Binding this site meant covering a mostly helical surface where nonpolar side chains sat close to charged ones. Leucines and alanines offered greasy patches that favored snug, water-excluding contacts, but acids, lysine and arginines lay nearby, and a side chain that suited one neighbor could easily offend the next. The target was a core-binding (CB) domain-containing protein from Bacillaceae, and the sequence used may be one domain of it. The binder was a nanobody, a single antibody domain that reaches its target mainly through three loops, CDR1, CDR2 and CDR3. Every structure and every change in binding described here was computed by a model; nothing was measured in the lab.

Target sequence: MNFHHAIDEFLLYLQVEKNYAANTLTGYAYDLKSLEQFLLAHNRPLDVSQLQTSTIRRFIQDQVLQHKISPKTVHRRISCLHSFSNFCLHEKLIETVYIHPSTLIINAFII

Starting nanobody: DVQLVESGGGLVQPGGSLRLSCAASESSYLHHERAWYRQGPGEQRELVAVIFYGGMTSYADSVKGRFTISRDNAKNMVYLLMSNLRPEDTAVYYCNRGEDGPWGQGTQVTVSS

Predicted complex (target, then binder):
């Protein structure tokens, strides 16, 4: 599924079914846009198939090393991607959730 | 870089209305999330309203039912229609995408008798 359509459906789901506040929805949209920009910059498809541990680990490393994001921002982006991956699994867009927040957080800070 | 210019602020009586405008310098910006923030005296900047890529909107609880965010793709504009304004809405209003932008000068809204 196209990445933009999946993001739109995810944000709508969070608003309607989870009643997420505007600040959380806006932050998650920004987190997912940052991943989109990473995929484009590395000539990767804008597709939910990119929700894999190796891809997400490289994204988080890029954010920490090149964009110098704070540990708090790292945690939010990992939480967003985990929530998004679970949504995609629920909608049958992917076969399994590869993203494990504690593993990704540890790897980001080791670097 | 996209330049965002806020306008439409002013002095208004309680219960009044204003429409704020946010002009973007590039048409490709039409497909990005657009948001309005405000900052009152001595306060931190807070999110007021957002319109997402797909057209979904969301609002801070303090403005739900009174404010409406919209966009005009033909004019590359985003608007904030503010109705039933209260003194508590007095602030500088900024349009931006997320909290980590370059921020413009904003537009002052003052709600006073």
């Amino acid at each position: 599924m196209n990445f933009h359509h999946a993001i739109d459906e995810f944000l709508l789901y969070l608003q309607v079914e989870k009643n997420y506040a505007a600040n959380t929805l806006t932050g998650y949209a920004y987190d997912l846009k940052s991943l989109e920009q990473f995929l484009l910059a590395h000539n990767r498809p804008l597709d939910v198939s990119q929700l894999q541990t190796s891809t997400i680990r490289r994204f988080i490393q890029d954010q920490v090393l090149q964009h110098k994001i704070s540990p708090k921002t790292v945690h939010r982006r990992i939480s967003c991607l985990h929530s998004f991956s679970n949504f995609c699994l629920h909608e049958k867009l992917i076969e399994t959730v590869y993203i494990h927040p504690s593993t990704l957080i540890i790897n980001a800070f080791i670097i | 870089d996209v330049q965002l210019v806020e306008s439409g602020g002013g002095l208004v009586q309680p219960g009044g209305s204003l429409r704020l405008s946010c002009a973007a310098s590039e048409s490709s910006y039409l497909h990005h999330e657009r948001a309005w923030y405000r900052q009152g005296p001595g306060e931190q900047r807070e999110l007021v309203a957002v319109i997402f890529y797909g057209g979904m909107t969301s609002y801070a609880d303090s403005v739900k039912g009174r404010f409406t965010i919209s966009r005009d793709n033909a004019k590359n504009m985003v608007y904030l229609l503010m109705s039933n304004l209260r003194p508590e809405d007095t602030a500088v209003y900024y349009c931006n995408r997320g909290e980590d932008g370059p921020w413009g000068q904003g537009t002052q809204v003052t709600v006073s008798s």

Residues are numbered sequentially along each chain as shown, not by an antibody scheme. In the starting model, CDR2 did most of the work. The binder's Phe52 lay against target Leu11, Leu25, Thr26 and Ala29, while its Met56 covered target Leu11, Leu12 and Gln15. Binder Thr57 made a backbone hydrogen bond to target Gln15, and binder Ser58 sat against target Ala22. Binder Tyr53 touched target His4, binder Glu33 in CDR1 rested on target Ala29, and Leu47 in the framework met target Ala22 and Asn23. This design was the first baseline.

The first variant combined three CDR2 substitutions, F52L, S58I and Y59W. In the baseline, Phe52 filled the nonpolar patch formed by target Leu11, Leu25, Thr26 and Ala29, Ser58 packed against target Ala22, and Tyr59 only grazed that same alanine. The variant underperformed in silico by a wide margin, and the baseline stayed as it was. The model gave no reliable arrangement of the complex, so no new contacts could be read. Losing the aromatic ring at position 52 may have contributed, but three changes came together and none could be blamed alone.

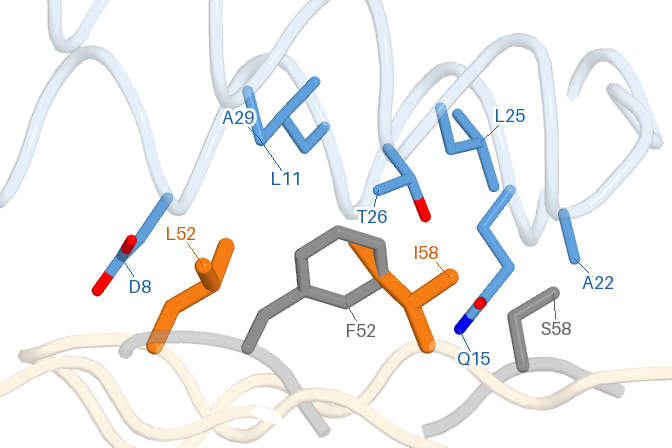
Binder substitutions F52L and S58I, with the old side chains in gray, the new ones in orange and target residues Asp8, Leu11, Gln15, Ala22, Leu25, Thr26 and Ala29 in blue. Here and below, any dashes link polar atoms that lie close in one sampled model; the text goes by what most predictions agree on, which may be fewer bonds.

The second variant carried H31Y alone, in CDR1. His31 had no lasting contact with the target in the baseline. Predicted binding was weaker with tyrosine there, and the substitution was not kept. The model was unsure how this variant would dock, and since the histidine had been touching nothing steadily, the contacts did not explain the drop.

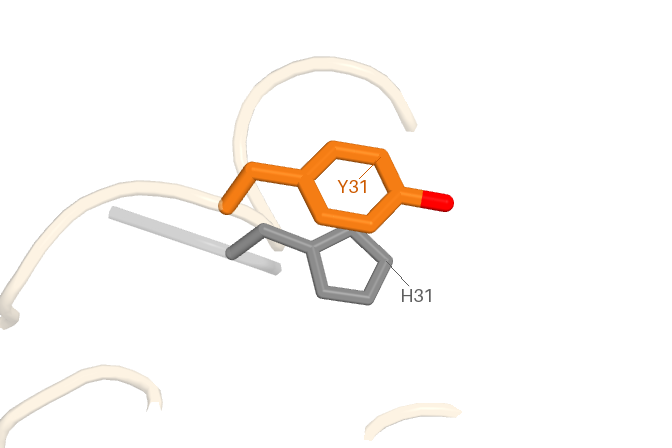
Binder substitution H31Y, with no target residue close enough to be drawn.

Y29F came next, also in CDR1. It removed a hydroxyl group from a tyrosine that had no steady partner on the target. The variant outperformed the baseline in silico and replaced it. Phe29 still made no steady contact of its own. The differences appeared in CDR3, where binder Arg97 gained a backbone hydrogen bond to target Lys33 and binder Glu99 came to rest on target Tyr30. Why a change at position 29 should favor these was not clear from the contacts.

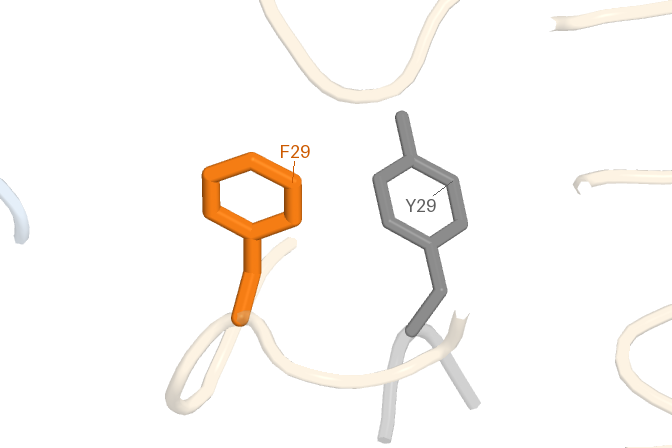
Binder substitution Y29F, with the old binder laid onto the new pose and no target residue close enough to be drawn.

With Phe29 in the baseline, a triple variant tested H31Y, E33I and Y53Q. At this point binder His31 packed on target His4, and binder Glu33 lay loosely near target Thr26, Ala29, Tyr30 and Lys33. Binder Tyr53 had no steady contact. Predicted binding was stronger, and all three substitutions were carried forward. Ile33 now packed on target Ala29 and Gln53 on target His4, while Tyr31 made only slight contact with target Lys33. The backbone hydrogen bond from binder Arg97 to target Lys33 was lost. A nonpolar isoleucine probably suited Ala29 better than a charged glutamate did, but the gain belonged to the trio, not to any one member.

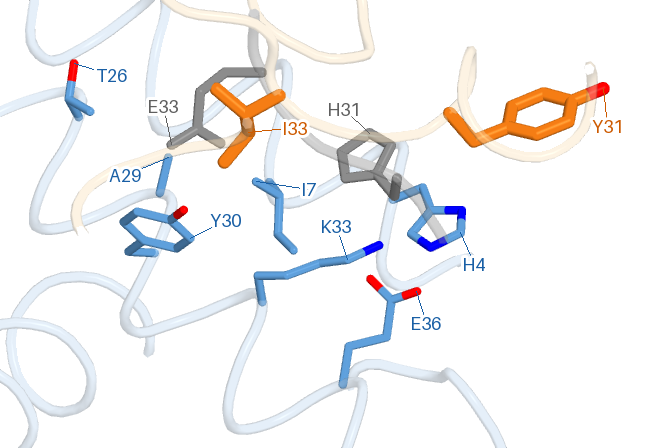
Binder substitutions E33I and H31Y, with target residues His4, Ile7, Thr26, Ala29, Tyr30, Lys33 and Glu36.

S58D then put an acid at the CDR2 position where Ser58 packed against target Ala22. The variant fell far below the baseline in silico, so serine was retained. No trustworthy pose emerged from which to read the aspartate's contacts. A likely reason is that a full negative charge was a poor match for a small nonpolar alanine.

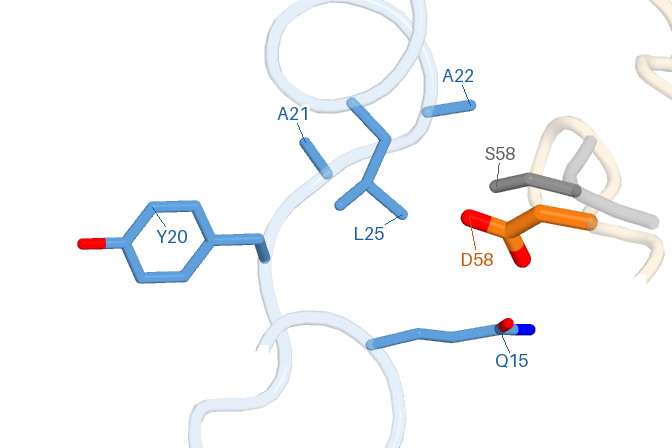
Binder substitution S58D, with target residues Gln15, Tyr20, Ala21, Ala22 and Leu25.

Another triple variant joined G54L and T57M in CDR2 to D100V in CDR3. Binder Gly54 brushed target Asp8, binder Thr57 held target Gln15 through a backbone hydrogen bond, and binder Asp100 had no steady contact. Predicted binding was much weaker, and none of the three was adopted. The model could not place the complex with confidence. Leucine could offer no polar partner to Asp8, which may have hurt, but the separate effects of the three substitutions remained unknown.

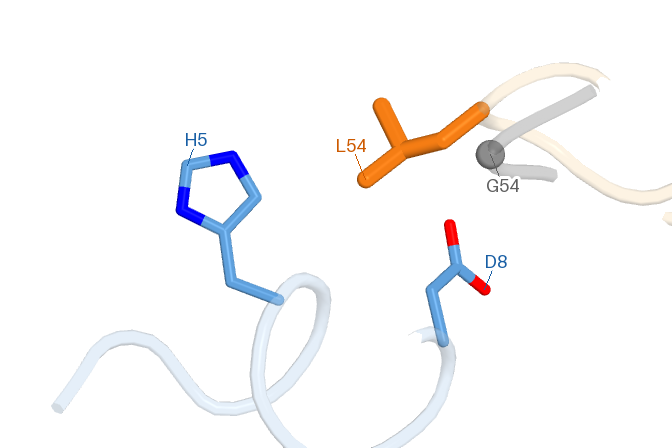
Binder substitution G54L, with target residues His5 and Asp8.

F52L was also tried on its own. Phe52 was still lying across target Leu11, Leu25, Thr26 and Ala29. The single substitution underperformed in silico by a large margin, and phenylalanine stayed. Again the prediction yielded no dependable pose. Leucine is nonpolar too, so greasiness alone was apparently not enough; the loss of the broader aromatic ring is the likelier reason.

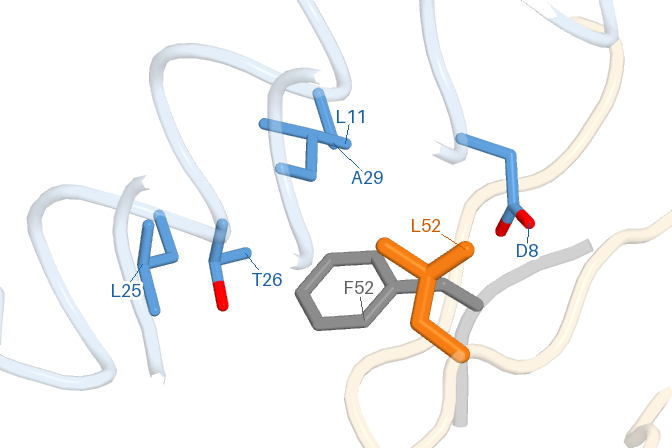
Binder substitution F52L, with target residues Asp8, Leu11, Leu25, Thr26 and Ala29.

In CDR1, H32N replaced a histidine that packed on target Lys33. The variant outperformed the baseline by a wide margin in silico and became the new baseline. Asn32 itself had no steady contact with the target. Its neighbors gained instead: binder Phe29 packed on target Leu40, and binder Leu30 on target Lys33 and Glu36. The smaller asparagine may have left more room for those nonpolar side chains.

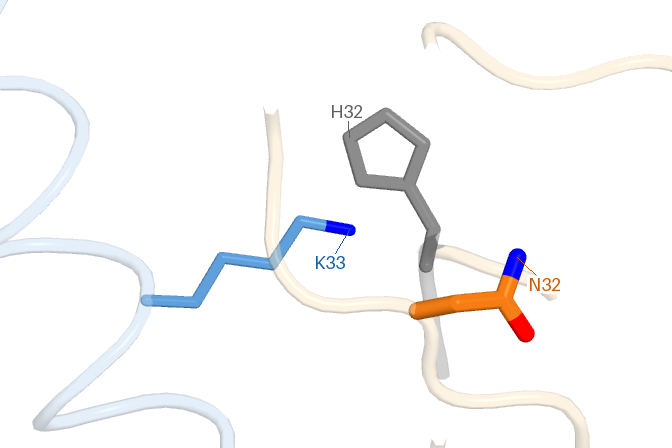
Binder substitution H32N, with target residue Lys33.

Y31R tested the tyrosine beside it. In this baseline, Tyr31 was heavily engaged: its backbone hydrogen bonded to target His4, Lys33 and Glu36, while its side chain packed on His4, Ile7, Asp8 and Leu11 and hydrogen bonded to Asp8. Predicted binding was far weaker with arginine, and the tyrosine stayed. Only the backbone hydrogen bond to Lys33 survived, and binder Leu30 lost its packing on Glu36. Arginine's positive charge was probably unwelcome near Lys33, and it could not replace the aromatic packing.

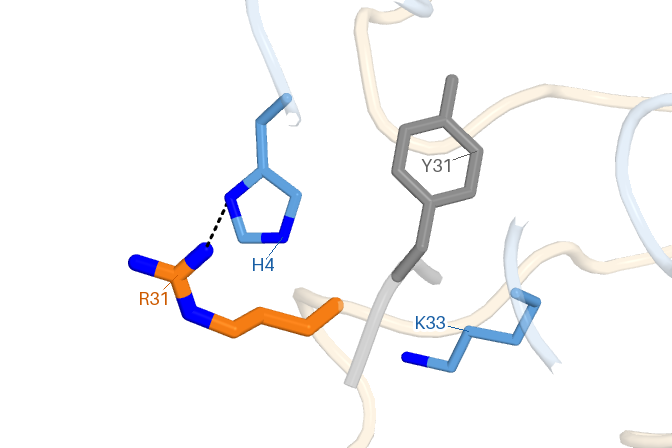
Binder substitution Y31R, with the old binder laid onto the new pose and target residues His4 and Lys33.

The following variant spread three substitutions over the three loops: I33M, G54R and G98D. Binder Ile33 packed on target Ala29 and Tyr30, the backbone of binder Gly54 hydrogen bonded to target Asp8, and binder Gly98 only skimmed target Tyr30. Predicted binding was essentially unchanged, and the baseline was kept. Met33 packed on Thr26 as well as Ala29 and Tyr30, Arg54 packed on Asp8, and Asp98 formed a salt bridge with Lys33. Binder Tyr37 and Asn96 gained hydrogen bonds to Tyr30, and the backbone of Arg97 gained one to Lys33. These additions brought no predicted advantage, perhaps because the loss of Gly54's backbone hydrogen bond offset them.

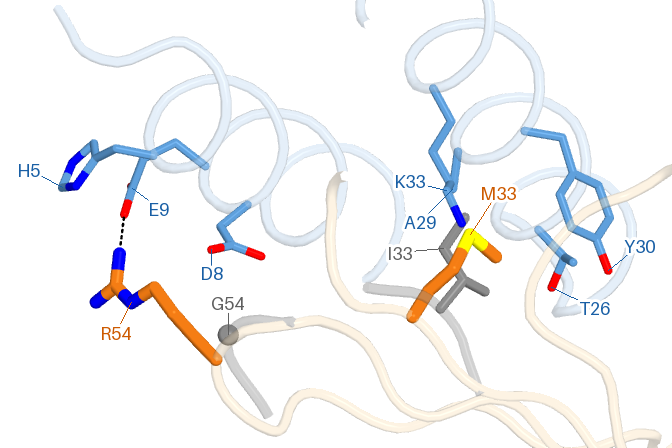
Binder substitutions I33M and G54R, with target residues His5, Asp8, Glu9, Thr26, Ala29, Tyr30 and Lys33.

L30S was a single substitution in CDR1. Leu30 packed on target Lys33, Glu36 and Gln37. The variant was level with the baseline in silico, and leucine was retained. Ser30 made only light contact with His4, Lys33 and Glu36, and binder Tyr31 no longer packed on Leu11. Leucine's contacts here therefore seemed to add little, possibly because much of what it touched was polar or charged.

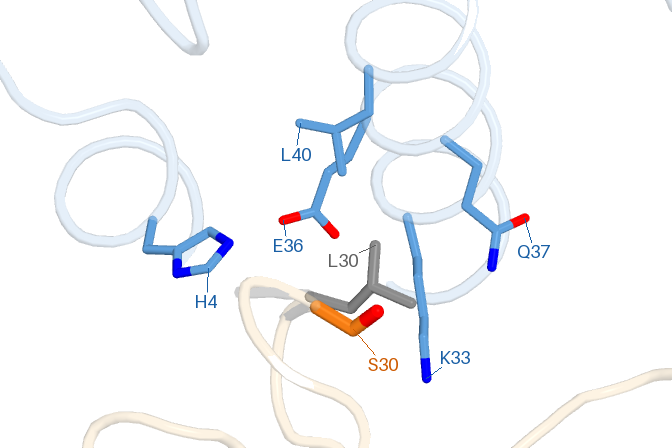
Binder substitution L30S, with target residues His4, Lys33, Glu36, Gln37 and Leu40.

Y31T, I33W and R97K were then combined. Tyr31 had its network of contacts with target His4, Ile7, Asp8, Leu11, Lys33 and Glu36, Ile33 packed on target Ala29 and Tyr30, and the backbone of Arg97 hydrogen bonded to Tyr30. The trio underperformed heavily in silico and was dropped. Thr31 and Lys97 had no steady contacts, although Trp33 packed on Thr26, Ala29, Tyr30 and Lys33. Binder Phe29 and Leu30 also lost their packing on Leu40, Lys33 and Glu36. Small, non-aromatic threonine could not fill tyrosine's role, a plausible part of the loss, but the variant did not separate the three effects.

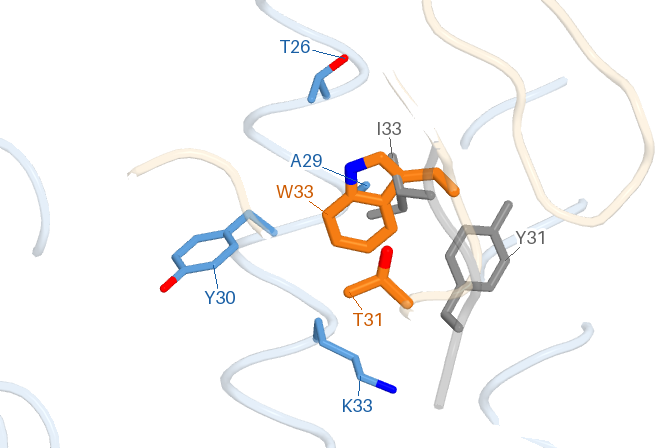
Binder substitutions Y31T and I33W, with the old binder laid onto the new pose and target residues Thr26, Ala29, Tyr30 and Lys33.

M56T shortened the CDR2 methionine that covered target Leu11, Leu12 and Gln15. Predicted binding was much weaker, and Met56 remained. The docking of the variant was too uncertain to interpret contact by contact. Threonine is shorter and more polar, so it probably offered too little nonpolar surface to the two leucines.

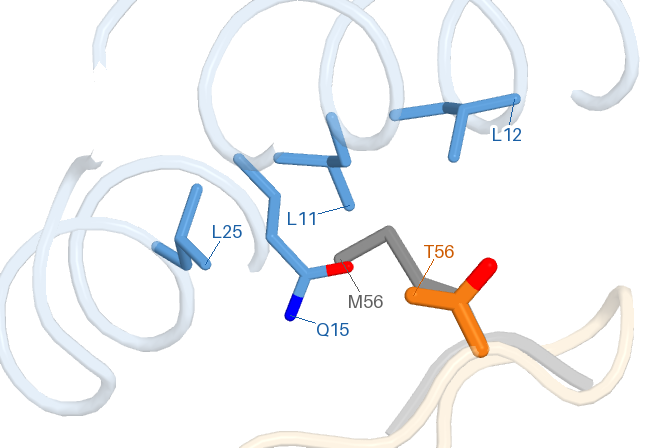
Binder substitution M56T, with the variant laid onto the earlier design's pose and target residues Leu11, Leu12, Gln15 and Leu25.

E99I turned to CDR3, where Glu99 packed on target Tyr30 and formed a salt bridge with target Arg76 and Arg77. The variant dropped far behind the baseline in silico, and glutamate was kept. No firm pose was predicted. Isoleucine carries no charge and could not make that salt bridge, which is the most likely reason for the fall.

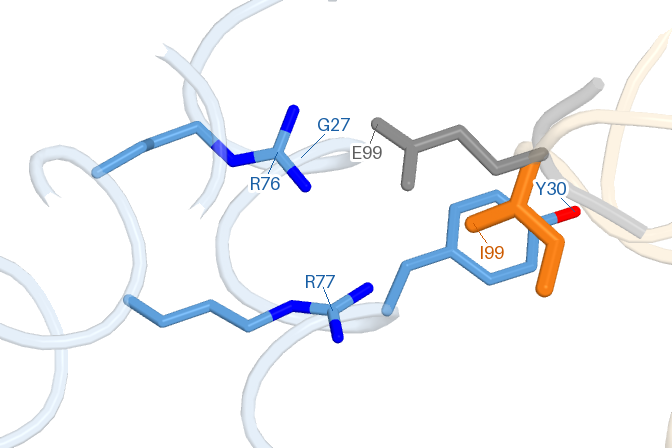
Binder substitution E99I, with the variant laid onto the earlier design's pose and target residues Gly27, Tyr30, Arg76 and Arg77.

S58G returned to the serine resting on target Ala22, this time removing its side chain altogether. A large loss of predicted binding followed, and Ser58 was left in place. The model offered no pose clear enough to show what replaced the contact. Glycine had no side chain to set against Ala22, which may account for some of the loss, though its size was surprising for so small a contact.

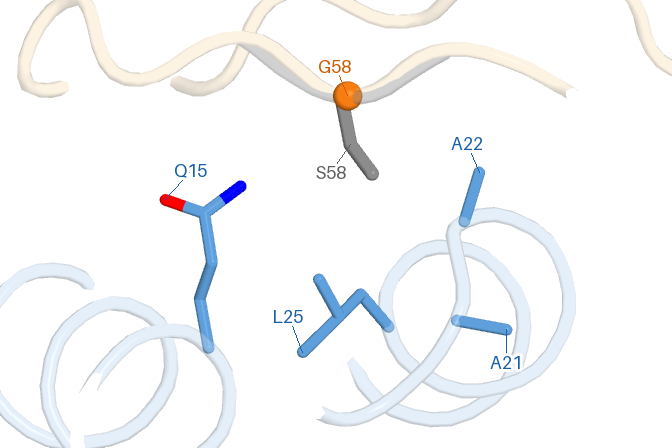
Binder substitution S58G, with the variant laid onto the earlier design's pose and target residues Gln15, Ala21, Ala22 and Leu25.

F52W kept an aromatic side chain at position 52 but made it larger. Phe52 was packed on target Leu11, Leu25, Thr26 and Ala29 as before. The variant underperformed in silico by a wide margin, and phenylalanine was retained. As with leucine, the complex could not be placed reliably. Tryptophan's extra bulk may have been too much for a site that phenylalanine already filled.

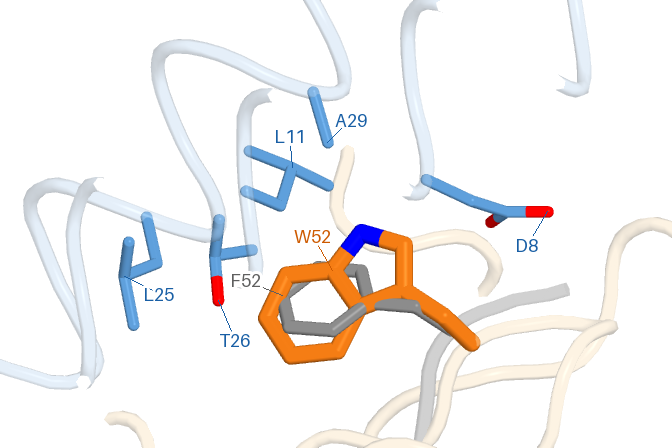
Binder substitution F52W, with the variant laid onto the earlier design's pose and target residues Asp8, Leu11, Leu25, Thr26 and Ala29.

E26F, Y31W and Y59G were tested together. Glu26 had no steady contact, Tyr31 was the well-connected CDR1 residue, and Tyr59 grazed target Ala22. Predicted binding was far weaker, and the baseline did not change. Yet Trp31 kept much of the network: backbone hydrogen bonds to His4 and Glu36, a hydrogen bond to Asp8, and packing on His4, Ile7, Leu11, Ala29 and Lys33. Phe26 found no steady partner, and Gly59 still only grazed Ala22. Binder Leu30 moved its packing from Lys33 and Glu36 to Leu40, Phe29 lost Leu40, and binder Arg97 ended up near the like-charged Lys33. That repulsion may have contributed, but the contacts did not show which substitution mattered most.

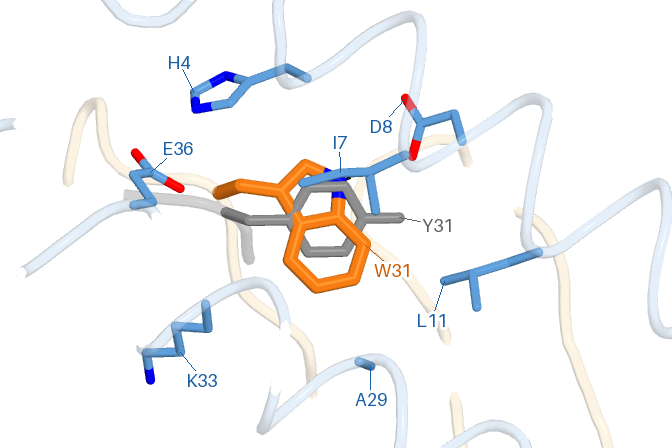
Binder substitution Y31W, with target residues His4, Ile7, Asp8, Leu11, Ala29, Lys33 and Glu36.

Y31R reappeared alongside F52Q and N96E. The baseline had Tyr31 in its network, Phe52 on target Leu11, Leu25, Thr26 and Ala29, and Asn96 lightly touching target Tyr30. This variant also trailed far behind in silico, and nothing was carried forward. The whole pose shifted. Arg31 sat near like-charged Lys33, and Glu96 had no steady contact. The side chain of Gln52 hydrogen bonded to the backbone of Leu11 and Leu12 and to Gln15, and packed on Leu11. Binder Asn32 gained contacts with Ile7 and Asp8, and Ile33 with Leu25, but Phe29 lost Leu40, Leu30 lost Glu36 and Gln53 lost its hydrogen bond to His4. Polar glutamine probably could not replace phenylalanine's nonpolar packing, though the effects remained entangled.

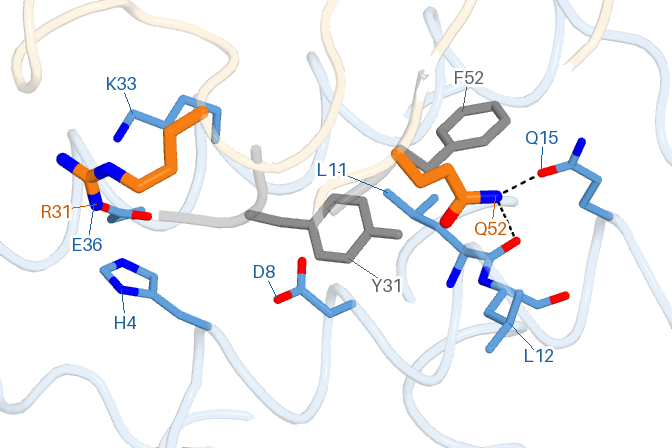
Binder substitutions Y31R and F52Q, with the old binder laid onto the new pose and target residues His4, Asp8, Leu11, Leu12, Gln15, Lys33 and Glu36.

I33L exchanged one nonpolar side chain for another of the same size. Ile33 packed on target Ala29 and Tyr30. Predicted binding was far weaker, and isoleucine stayed. Leu33 made only faint contact with Thr26 and Ala29. Binder Asn32 gained a hydrogen bond to Lys33, but Leu30 lost its packing on Lys33 and Tyr31 its packing on Asp8. Since size and polarity barely changed, the different branching of the side chain may have mattered.

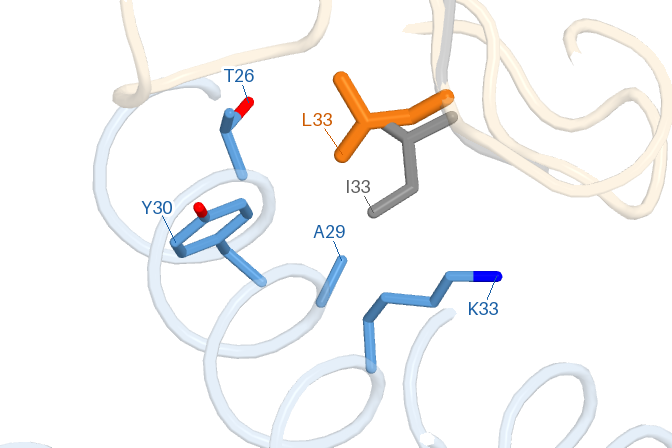
Binder substitution I33L, with target residues Thr26, Ala29, Tyr30 and Lys33.

The best design overall was therefore the baseline set by H32N. It differed from the starting nanobody by Y29F, H31Y, H32N, E33I and Y53Q, and its predicted binding was far stronger than the start's.

Final nanobody: DVQLVESGGGLVQPGGSLRLSCAASESSFLYNIRAWYRQGPGEQRELVAVIFQGGMTSYADSVKGRFTISRDNAKNMVYLLMSNLRPEDTAVYYCNRGEDGPWGQGTQVTVSS

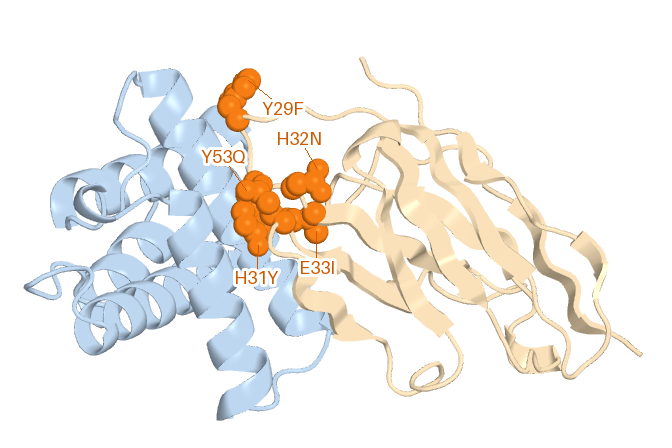
The whole final complex, with the target in pale blue, the binder in pale orange and the side chains that differ from the start as orange spheres.

Taken together, the predictions favored a binder that held this target through a nonpolar CDR2, a closely fitted CDR1 and an acid in CDR3. At position 52 they favored phenylalanine, against target Leu11, Leu25, Thr26 and Ala29. Leucine and tryptophan each failed there alone, and glutamine was part of a failed combination. Position 56 called for a long nonpolar side chain such as methionine over Leu11 and Leu12, not threonine. Position 58 favored small, polar serine beside Ala22: aspartate and glycine both failed alone, and isoleucine appeared only in a failed trio.

In CDR1, tyrosine at position 31 suited the mixed surface around His4, Ile7, Asp8 and Leu11, but only in context. It scored worse when placed alone in the starting design and better alongside I33 and Q53 once Phe29 was present. Arginine was clearly unfavorable there, while threonine and tryptophan were seen only in failed combinations. Position 33 favored isoleucine against Ala29 and Tyr30. Leucine was much worse, methionine was tolerated in a neutral trio, and tryptophan was never tested alone. Asparagine at 32 was strongly preferred to histidine, and phenylalanine at 29 to tyrosine, even though neither gain came from a new contact made by the substituted residue at the time. Position 30 was forgiving, with leucine and serine about equal.

In CDR3, glutamate at position 99 was the feature to protect, because it answered the positive charges of Arg76 and Arg77; a nonpolar replacement was heavily penalized. Glutamine at 53, facing His4, belonged to a successful trio, so its own value was unproven. The same caution applied to position 54, where arginine was tolerated in one trio and leucine sat in a failed one, and to the backbone hydrogen bond from position 57 to Gln15, which was disturbed only in company. For further designs, the predictions favored keeping Phe52, Met56, Ser58, Tyr31, Ile33 and Glu99, avoiding added positive charge near Lys33, and not assuming that extra contacts mean stronger binding.